# Mutational analysis of a nanobody against crystal protein ET79

The target is the Pseudomonas crystal protein ET79: MAARSVDVYFENYLNYSLSLKQDSLKLDHGIWDIYPPQKIVQADSGTPGKGHWKTESDGFATGTEGSCTYAFYDAAADQICYVNVHWDDPYAGSNEYDITTDSVNAKVSYSGGDGDNASVTFKIEPR

The starting binder is a 115-residue nanobody: QVQLQESGGGLVQAGGSLRLSCAASGSISSDYKMTWYRQAPGKQREWVATMVDETLLIYASSVEGRFTLSRDNAKNTVYLQMNSLKPEDTAVYYCNLLDRGVQYWGQGTQVTVSS

The predicted pose of the binder on its target:
Amino acid sequence: MAARSVDVYFENYLNYSLSLKQDSLKLDHGIWDIYPPQKIVQADSGTPGKGHWKTESDGFATGTEGSCTYAFYDAAADQICYVNVHWDDPYAGSNEYDITTDSVNAKVSYSGGDGDNASVTFKIEPR
Amino acid sequence: QVQLQESGGGLVQAGGSLRLSCAASGSISSDYKMTWYRQAPGKQREWVATMVDETLLIYASSVEGRFTLSRDNAKNTVYLQMNSLKPEDTAVYYCNLLDRGVQYWGQGTQVTVSS
Repeated sequence: MAARSVDVYFENYLNYSLSLKQDSLKLDHGIWDIYPPQKIVQADSGTPGKGHWKTESDGFATGTEGSCTYAFYDAAADQICYVNVHWDDPYAGSNEYDITTDSVNAKVSYSGGDGDNASVTFKIEPR
Repeated sequence: QVQLQESGGGLVQAGGSLRLSCAASGSISSDYKMTWYRQAPGKQREWVATMVDETLLIYASSVEGRFTLSRDNAKNTVYLQMNSLKPEDTAVYYCNLLDRGVQYWGQGTQVTVSS
């Protein structure tokens, strides 16, 4: 078990699939154990589309930190919108997480993510 | 000044394939965004797919897995490869190019899928 790891779970409650912007994958610290999926499917009858990825520390006295961006077509706005996800499980200090979107029709949140071997759940849902 | 020309439409049997082209003439940047829409008779125009750039290709759920976007950088042309065509894909297909904040539309190309 790595000294630091983050399991990221993503729940997509929108009626749009999310597509990974491939050049957005970034690791400031650590290594990929599981890559983000190319697509997180849309919700179906109240069941969210789900994604999962994982990063972990690589080497002595290090943490893991990364980010990625998903996009979707918001048909009501006729617009490509972005969802930016950031996770940070440092060797020293508190874990930090952030999720943002430029969609006015969606809201984002996260829960969990405590500890050295953390699990965090990010959500996007209709506003 | 920028003009878009769609081509590659036609009549094809269900299960067949077509490749649509959208070629831009005139001065465009290397950062343009290309979107395909389609419109069937009596229906509203429907978004089909967008090439935001070579790292971000987005498809409507109704065509995902069957349609594939690609680009020829030398020709400023975006392609829509349409496989496993269904009668429901019958429509006029329009390309839309967004470059430096300006949108351009093609005239459309007819795709007809017979059963």

Residues are numbered sequentially along each chain, without an antibody numbering scheme. No experiment underlies the structures or outcomes described here; all are computed predictions.

The site combines a largely hydrophobic strand surface (target A71, F72, Y73, I80 and Y82) with polar and charged residues, including S19, K21, Q22, D23, K39 and D78. The binder engages it mainly through CDR2. Binder T50, V52 and I58 gather around target I80, while binder L56 lies against target K21, A71 and Y82. Binder T55 pairs its backbone with that of target Q22 and also hydrogen-bonds to D23. From the framework, Y37 hydrogen-bonds to target D78, W47 rests on target Y73, and E64 forms a salt bridge with target K39.

Each variant is made from, and compared with, the best design so far, called the parent.

## T55E and L56N

For T55E with L56N, predicted binding deteriorates sharply relative to the parent. The variant cannot be placed reliably, so its contacts are unknown. Glutamate may be repelled by target D23, and polar asparagine seems a poor substitute for leucine against target A71 and Y82.

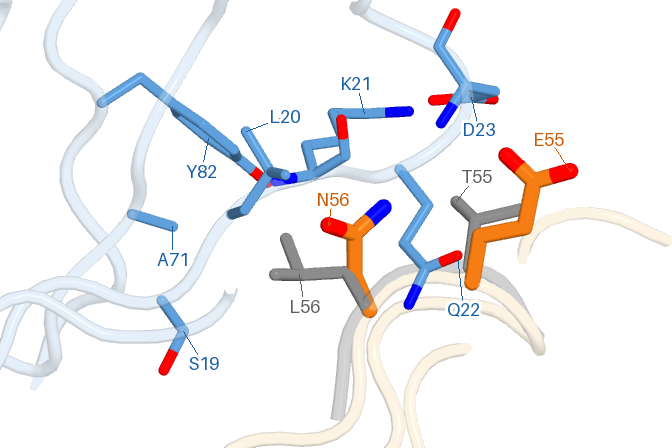
T55E and L56N laid onto the parent's pose, with old side chains gray, new ones orange and target residues, including K21, D23 and Y82, blue. Here and below, any dashes link polar atoms that lie close in one sampled model; the description keeps to bonds found in a majority of the models.

## T55R and I58A

Relative to the parent, T55R with I58A makes the modelled interaction much weaker. No dependable binding geometry emerges. Arginine could in principle complement target D23, but alanine removes most of the side chain that met target S19 and I80.

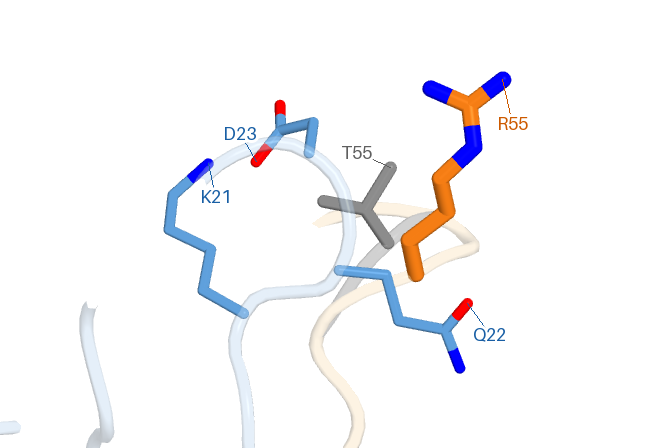
T55R laid onto the parent's pose beside target K21, Q22 and D23.

## T50F and T55R

Once T50F and T55R are introduced, the binder is predicted to hold the target far more loosely. Its position is uncertain. Both mutations enlarge a compact threonine, so crowding near target I80 or D23 is one possible cause.

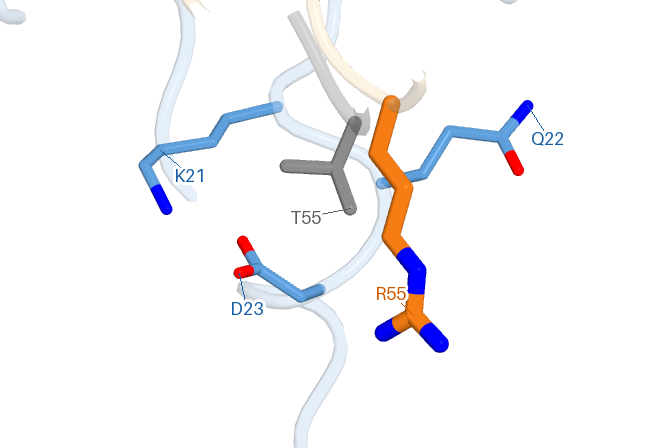
T55R with target K21, Q22 and D23.

## V52I and L56V

Should V52I and L56V be made, recognition of the target is expected to deteriorate. Binder I52 still meets target I80, but V56 keeps only target K21, losing A71 and Y82. Binder I58 exchanges target I80 for F72, and binder T55 no longer lies against target D23. Valine is plausibly too short to span the surface that leucine covers, although V52I may contribute.

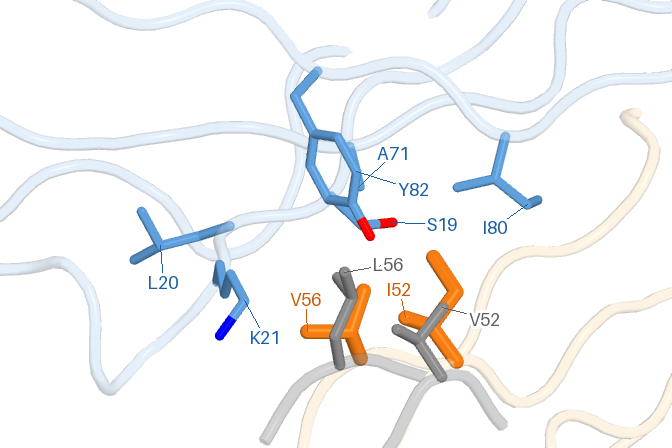
V52I and L56V among target K21, A71, I80 and Y82.

## T55Y and L56Y

For T55Y with L56Y, computed binding falls far below that of the parent. There is no trustworthy model of the new contacts. Adjacent tyrosines add considerable bulk where the parent meets target K21 through D23, but either mutation could be responsible.

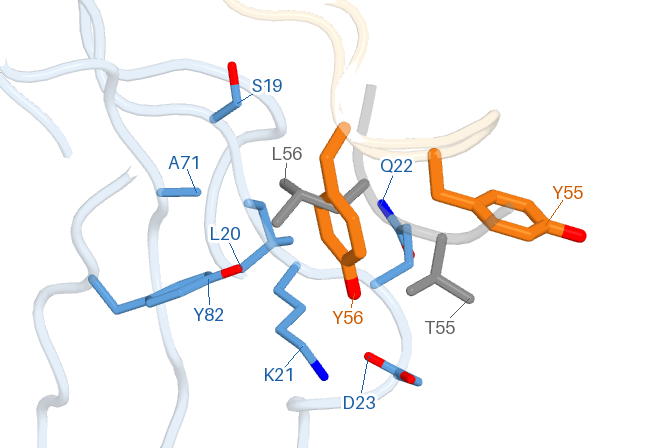
T55Y and L56Y near target K21, Q22, D23, A71 and Y82.

## V52Y and L56R

Compared with the parent, V52Y with L56R greatly weakens the predicted interaction, and the complex has no well-defined arrangement. Arginine would bring positive charge toward target K21, while tyrosine may not fit where valine met target I80.

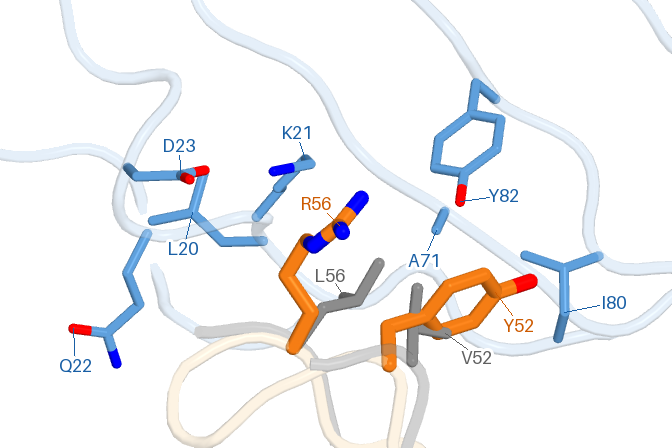
V52Y and L56R laid onto the parent's pose near target K21, A71, I80 and Y82.

## V52I and I58T

With V52I and I58T in place, the binder is modelled as binding much more loosely. Its contacts cannot be assigned. Threonine retains the branching of isoleucine but is smaller and more polar, which may weaken hydrophobic contact with target I80.

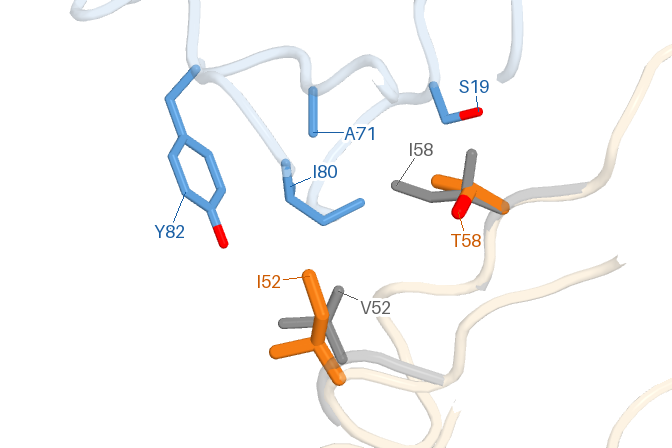
V52I and I58T laid onto the parent's pose with target S19, A71, I80 and Y82.

## T55Q and I58F

If T55Q and I58F are made, predicted recognition declines. Binder F58 spreads across target A71, F72, Y73 and I80, but binder Q55 only grazes target Q22 and lacks the hydrogen bonds of threonine. Binder Y37, T50 and L56 lose target D78, I80 and A71, respectively, while binder W47 and E64 gain target A75 and S17. The broader aromatic contact apparently fails to offset the losses.

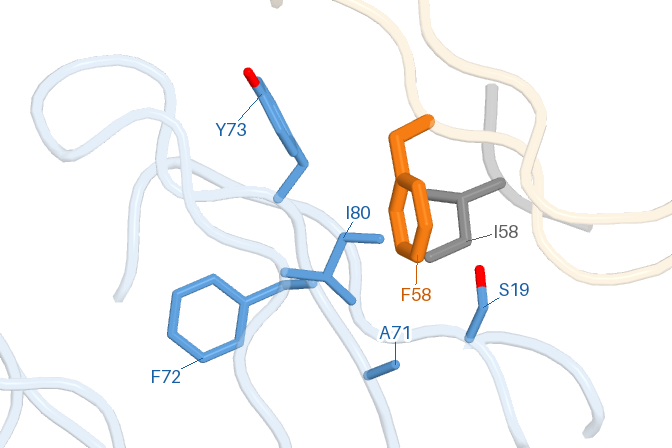
I58F with target A71, F72, Y73 and I80.

## T55S and I58T

For T55S with I58T, expected binding deteriorates greatly, and the binder's placement is unresolved. Both mutations remove nonpolar surface, near target D23 and I80 respectively. The recurrence of I58T in a large loss suggests that this position needs a hydrophobic residue, though the mutation is not tested alone.

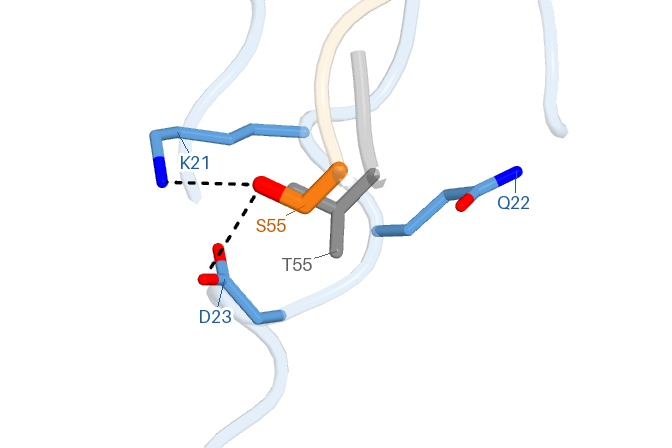
T55S beside target K21, Q22 and D23.

## I58L and Q103K

Relative to the parent, I58L with Q103K makes the predicted interaction stronger. Binder L58 keeps target I80 and contacts A71 in place of S19. In CDR3, where Q103 had no stable partner, K103 forms a salt bridge with target D78. Binder K33 also replaces T50 against target I80. Better hydrophobic fit, charge pairing or both could explain the gain. This variant becomes the parent.

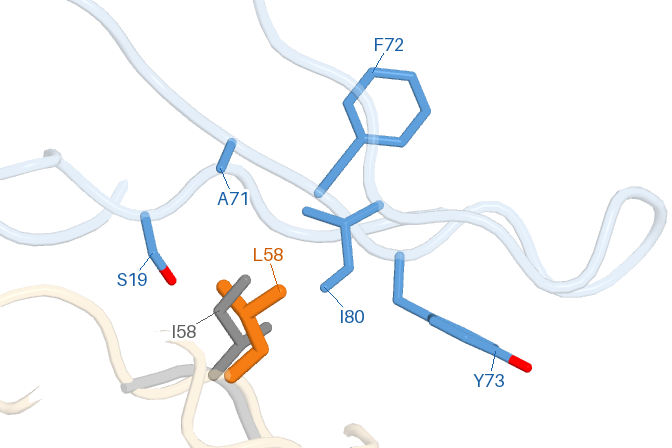
I58L among target S19, A71, F72, Y73 and I80.

## L56I and L58F

Once L56I and L58F are introduced, the binder is expected to bind far more loosely. No reliable complex is obtained. Both parental leucines touch target A71, so altered branching at one and a ring at the other may disrupt their shared fit.

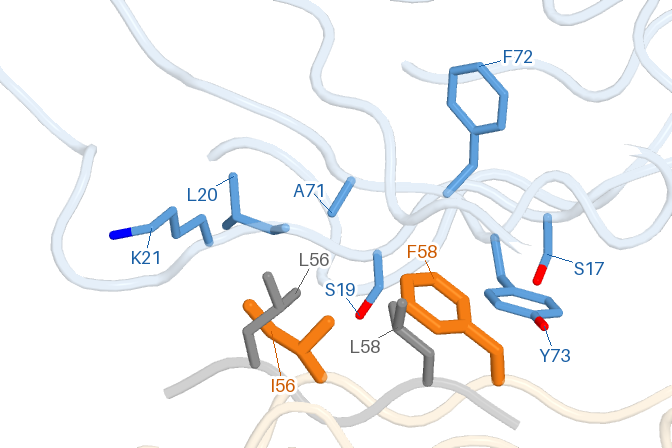
L56I and L58F near target S19, K21, A71 and Y73.

## V52I and L58I

Should V52I and L58I be made, predicted recognition continues essentially unaltered. Binder I52 retains target I80; binder I58 leaves target A71 and I80 for F72 and Y73; and binder T50 regains target I80. These exchanges appear to balance, suggesting some tolerance for similar aliphatic residues. The parent is retained.

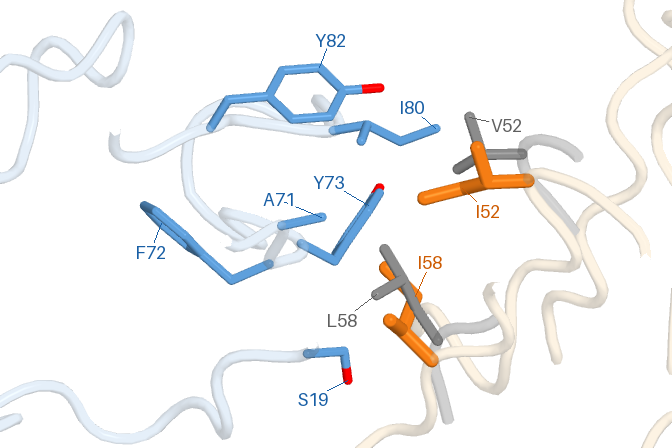
V52I and L58I with target A71, F72, Y73 and I80.

## T55K and L56G

For T55K with L56G, modelled binding worsens relative to the parent. Binder K55 still touches target Q22, but its backbone hydrogen bond is now to target Q38. Lacking a side chain, binder G56 gives up target K21, A71 and Y82 and merely brushes S19, L20 and Q38. Binder R45 takes over the salt bridge to target D78 from K103, and binder L58 loses target I80 as T50 gains it. The rearrangement probably cannot replace the missing leucine.

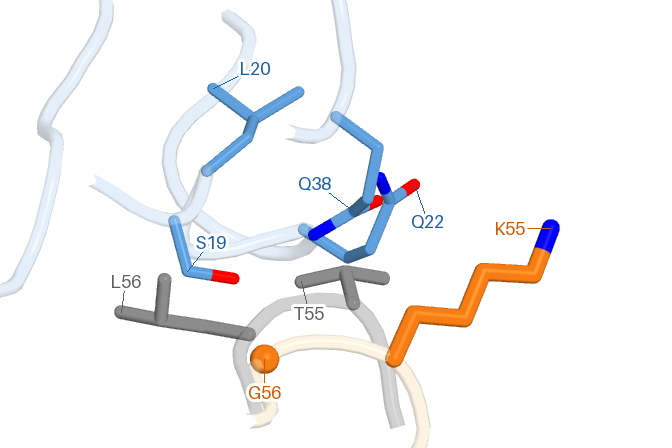
T55K and L56G near target S19, L20, Q22 and Q38, with the parent laid onto the variant's pose.

## D53G and L58Y

Compared with the parent, D53G with L58Y makes the computed interaction far weaker and leaves the geometry uncertain. Removing binder D53 should relieve repulsion from nearby target D23. Any benefit may be outweighed by a more flexible loop, or by a bulky tyrosine where leucine met target A71 and I80.

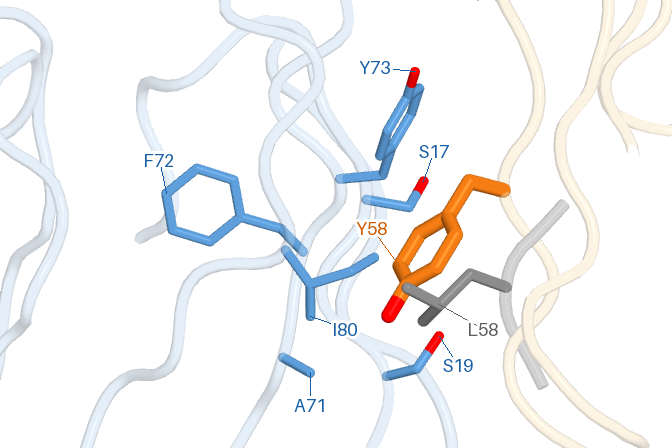
L58Y with target A71, F72, Y73 and I80.

## V52F and D53E

With V52F and D53E in place, the binder is predicted to bind much more loosely. Binder F52 keeps target I80, and binder E53 trades an unfavorable approach to target D23 for a salt bridge with K21. Binder L58 and S61 gain target Y73 and Q42, respectively, while binder L56 loses target K21. These mostly favorable contacts do not explain so large a decline.

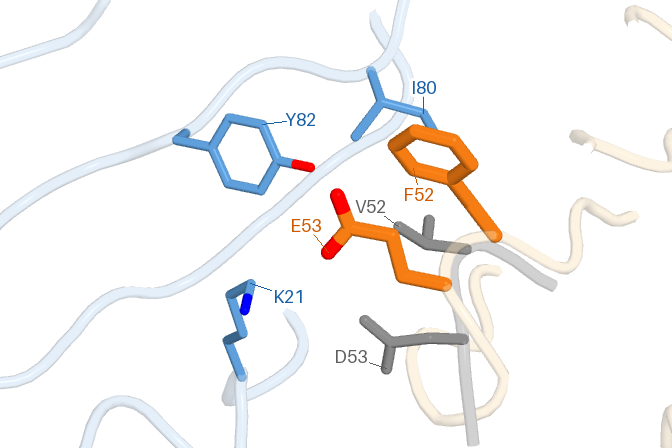
V52F and D53E beside target K21, I80 and Y82.

## K33E and T55Y

If K33E and T55Y are made, recognition is expected to improve. Binder Y55 preserves the backbone hydrogen bond with target Q22 and now lies against Q22 as well as D23. In CDR1, E33 loses the contact that lysine made with target I80, which binder T50 resumes. The salt bridge from binder K103 to target D78 disappears. The ring's wider contact may account for the gain, but its effect cannot be separated from K33E. This variant becomes the parent.

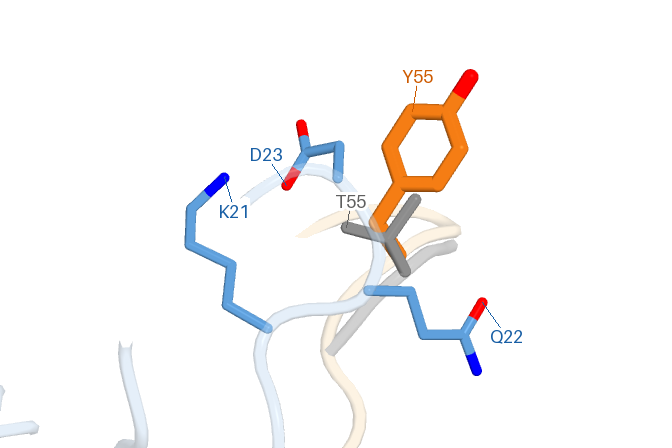
T55Y with target K21, Q22 and D23.

## Y55F and L56I

For Y55F with L56I, predicted binding deteriorates steeply. Binder F55 still touches target Q22, but its backbone hydrogen bond shifts to target Q38. Binder I56 keeps target K21 and A71 while losing S19 and Y82. Binder L58 moves from target A71 to Y73, and binder E64 from target K39 to Q42. Either the missing hydroxyl or the altered branching may displace CDR2, and the parent is kept.

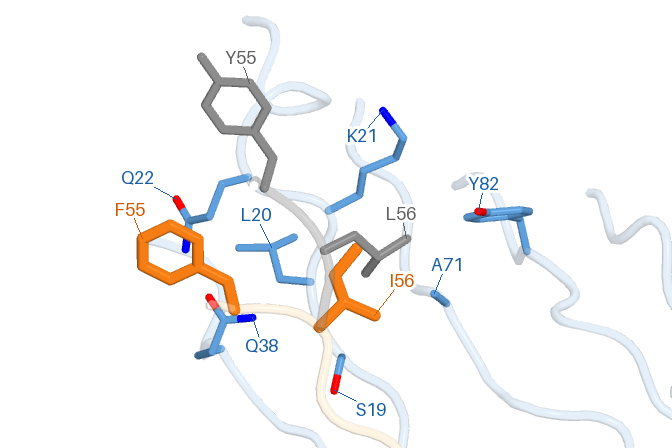
Y55F and L56I among target K21, Q22, Q38, A71 and Y82.

## The final design and what the target favors

The best design overall carries K33E, T55Y, I58L and Q103K: QVQLQESGGGLVQAGGSLRLSCAASGSISSDYEMTWYRQAPGKQREWVATMVDEYLLLYASSVEGRFTLSRDNAKNTVYLQMNSLKPEDTAVYYCNLLDRGVKYWGQGTQVTVSS

It is predicted to bind better than the starting nanobody, with moderate confidence in the modelled interface.

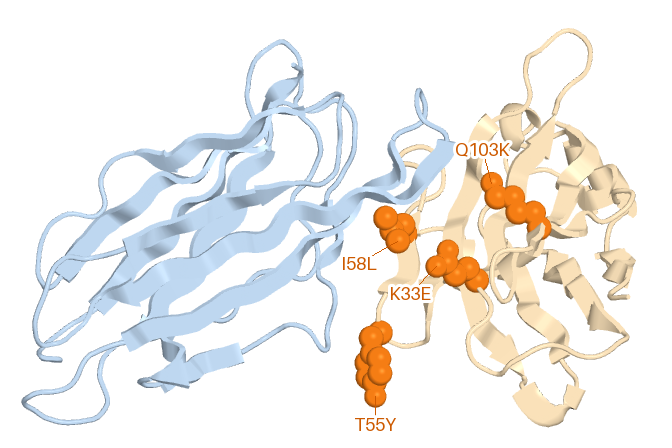
The final complex, with the target pale blue, the binder pale orange and the side chains that differ from the start as orange spheres.

The predictions favor a closely fitted, hydrophobic CDR2. Binder position 56 is best left as leucine, spanning target S19, K21, A71 and Y82; every variant replacing it fares worse. Position 58 favors leucine or isoleucine on the surface around target A71, F72 and I80. Position 55 accommodates threonine or, alongside K33E, tyrosine, both preserving the backbone hydrogen bond to target Q22.

Around this core, the best model keeps a compact binder T50 on target I80 and an aromatic W47 on target Y73. Binder Y37, S61 and E64 supply polar partners for target D78, Q42 and K39, respectively. An added salt bridge is no guarantee of better predicted binding: that of binder E53 accompanies a large loss, and that of binder K103 is absent from the final model.

The predictions argue against aromatic residues at binder positions 50, 52 and 58, small or polar residues at 58, and changes that break the backbone pairing with target Q22. Because all mutations are made in pairs, these single-position preferences remain inferences.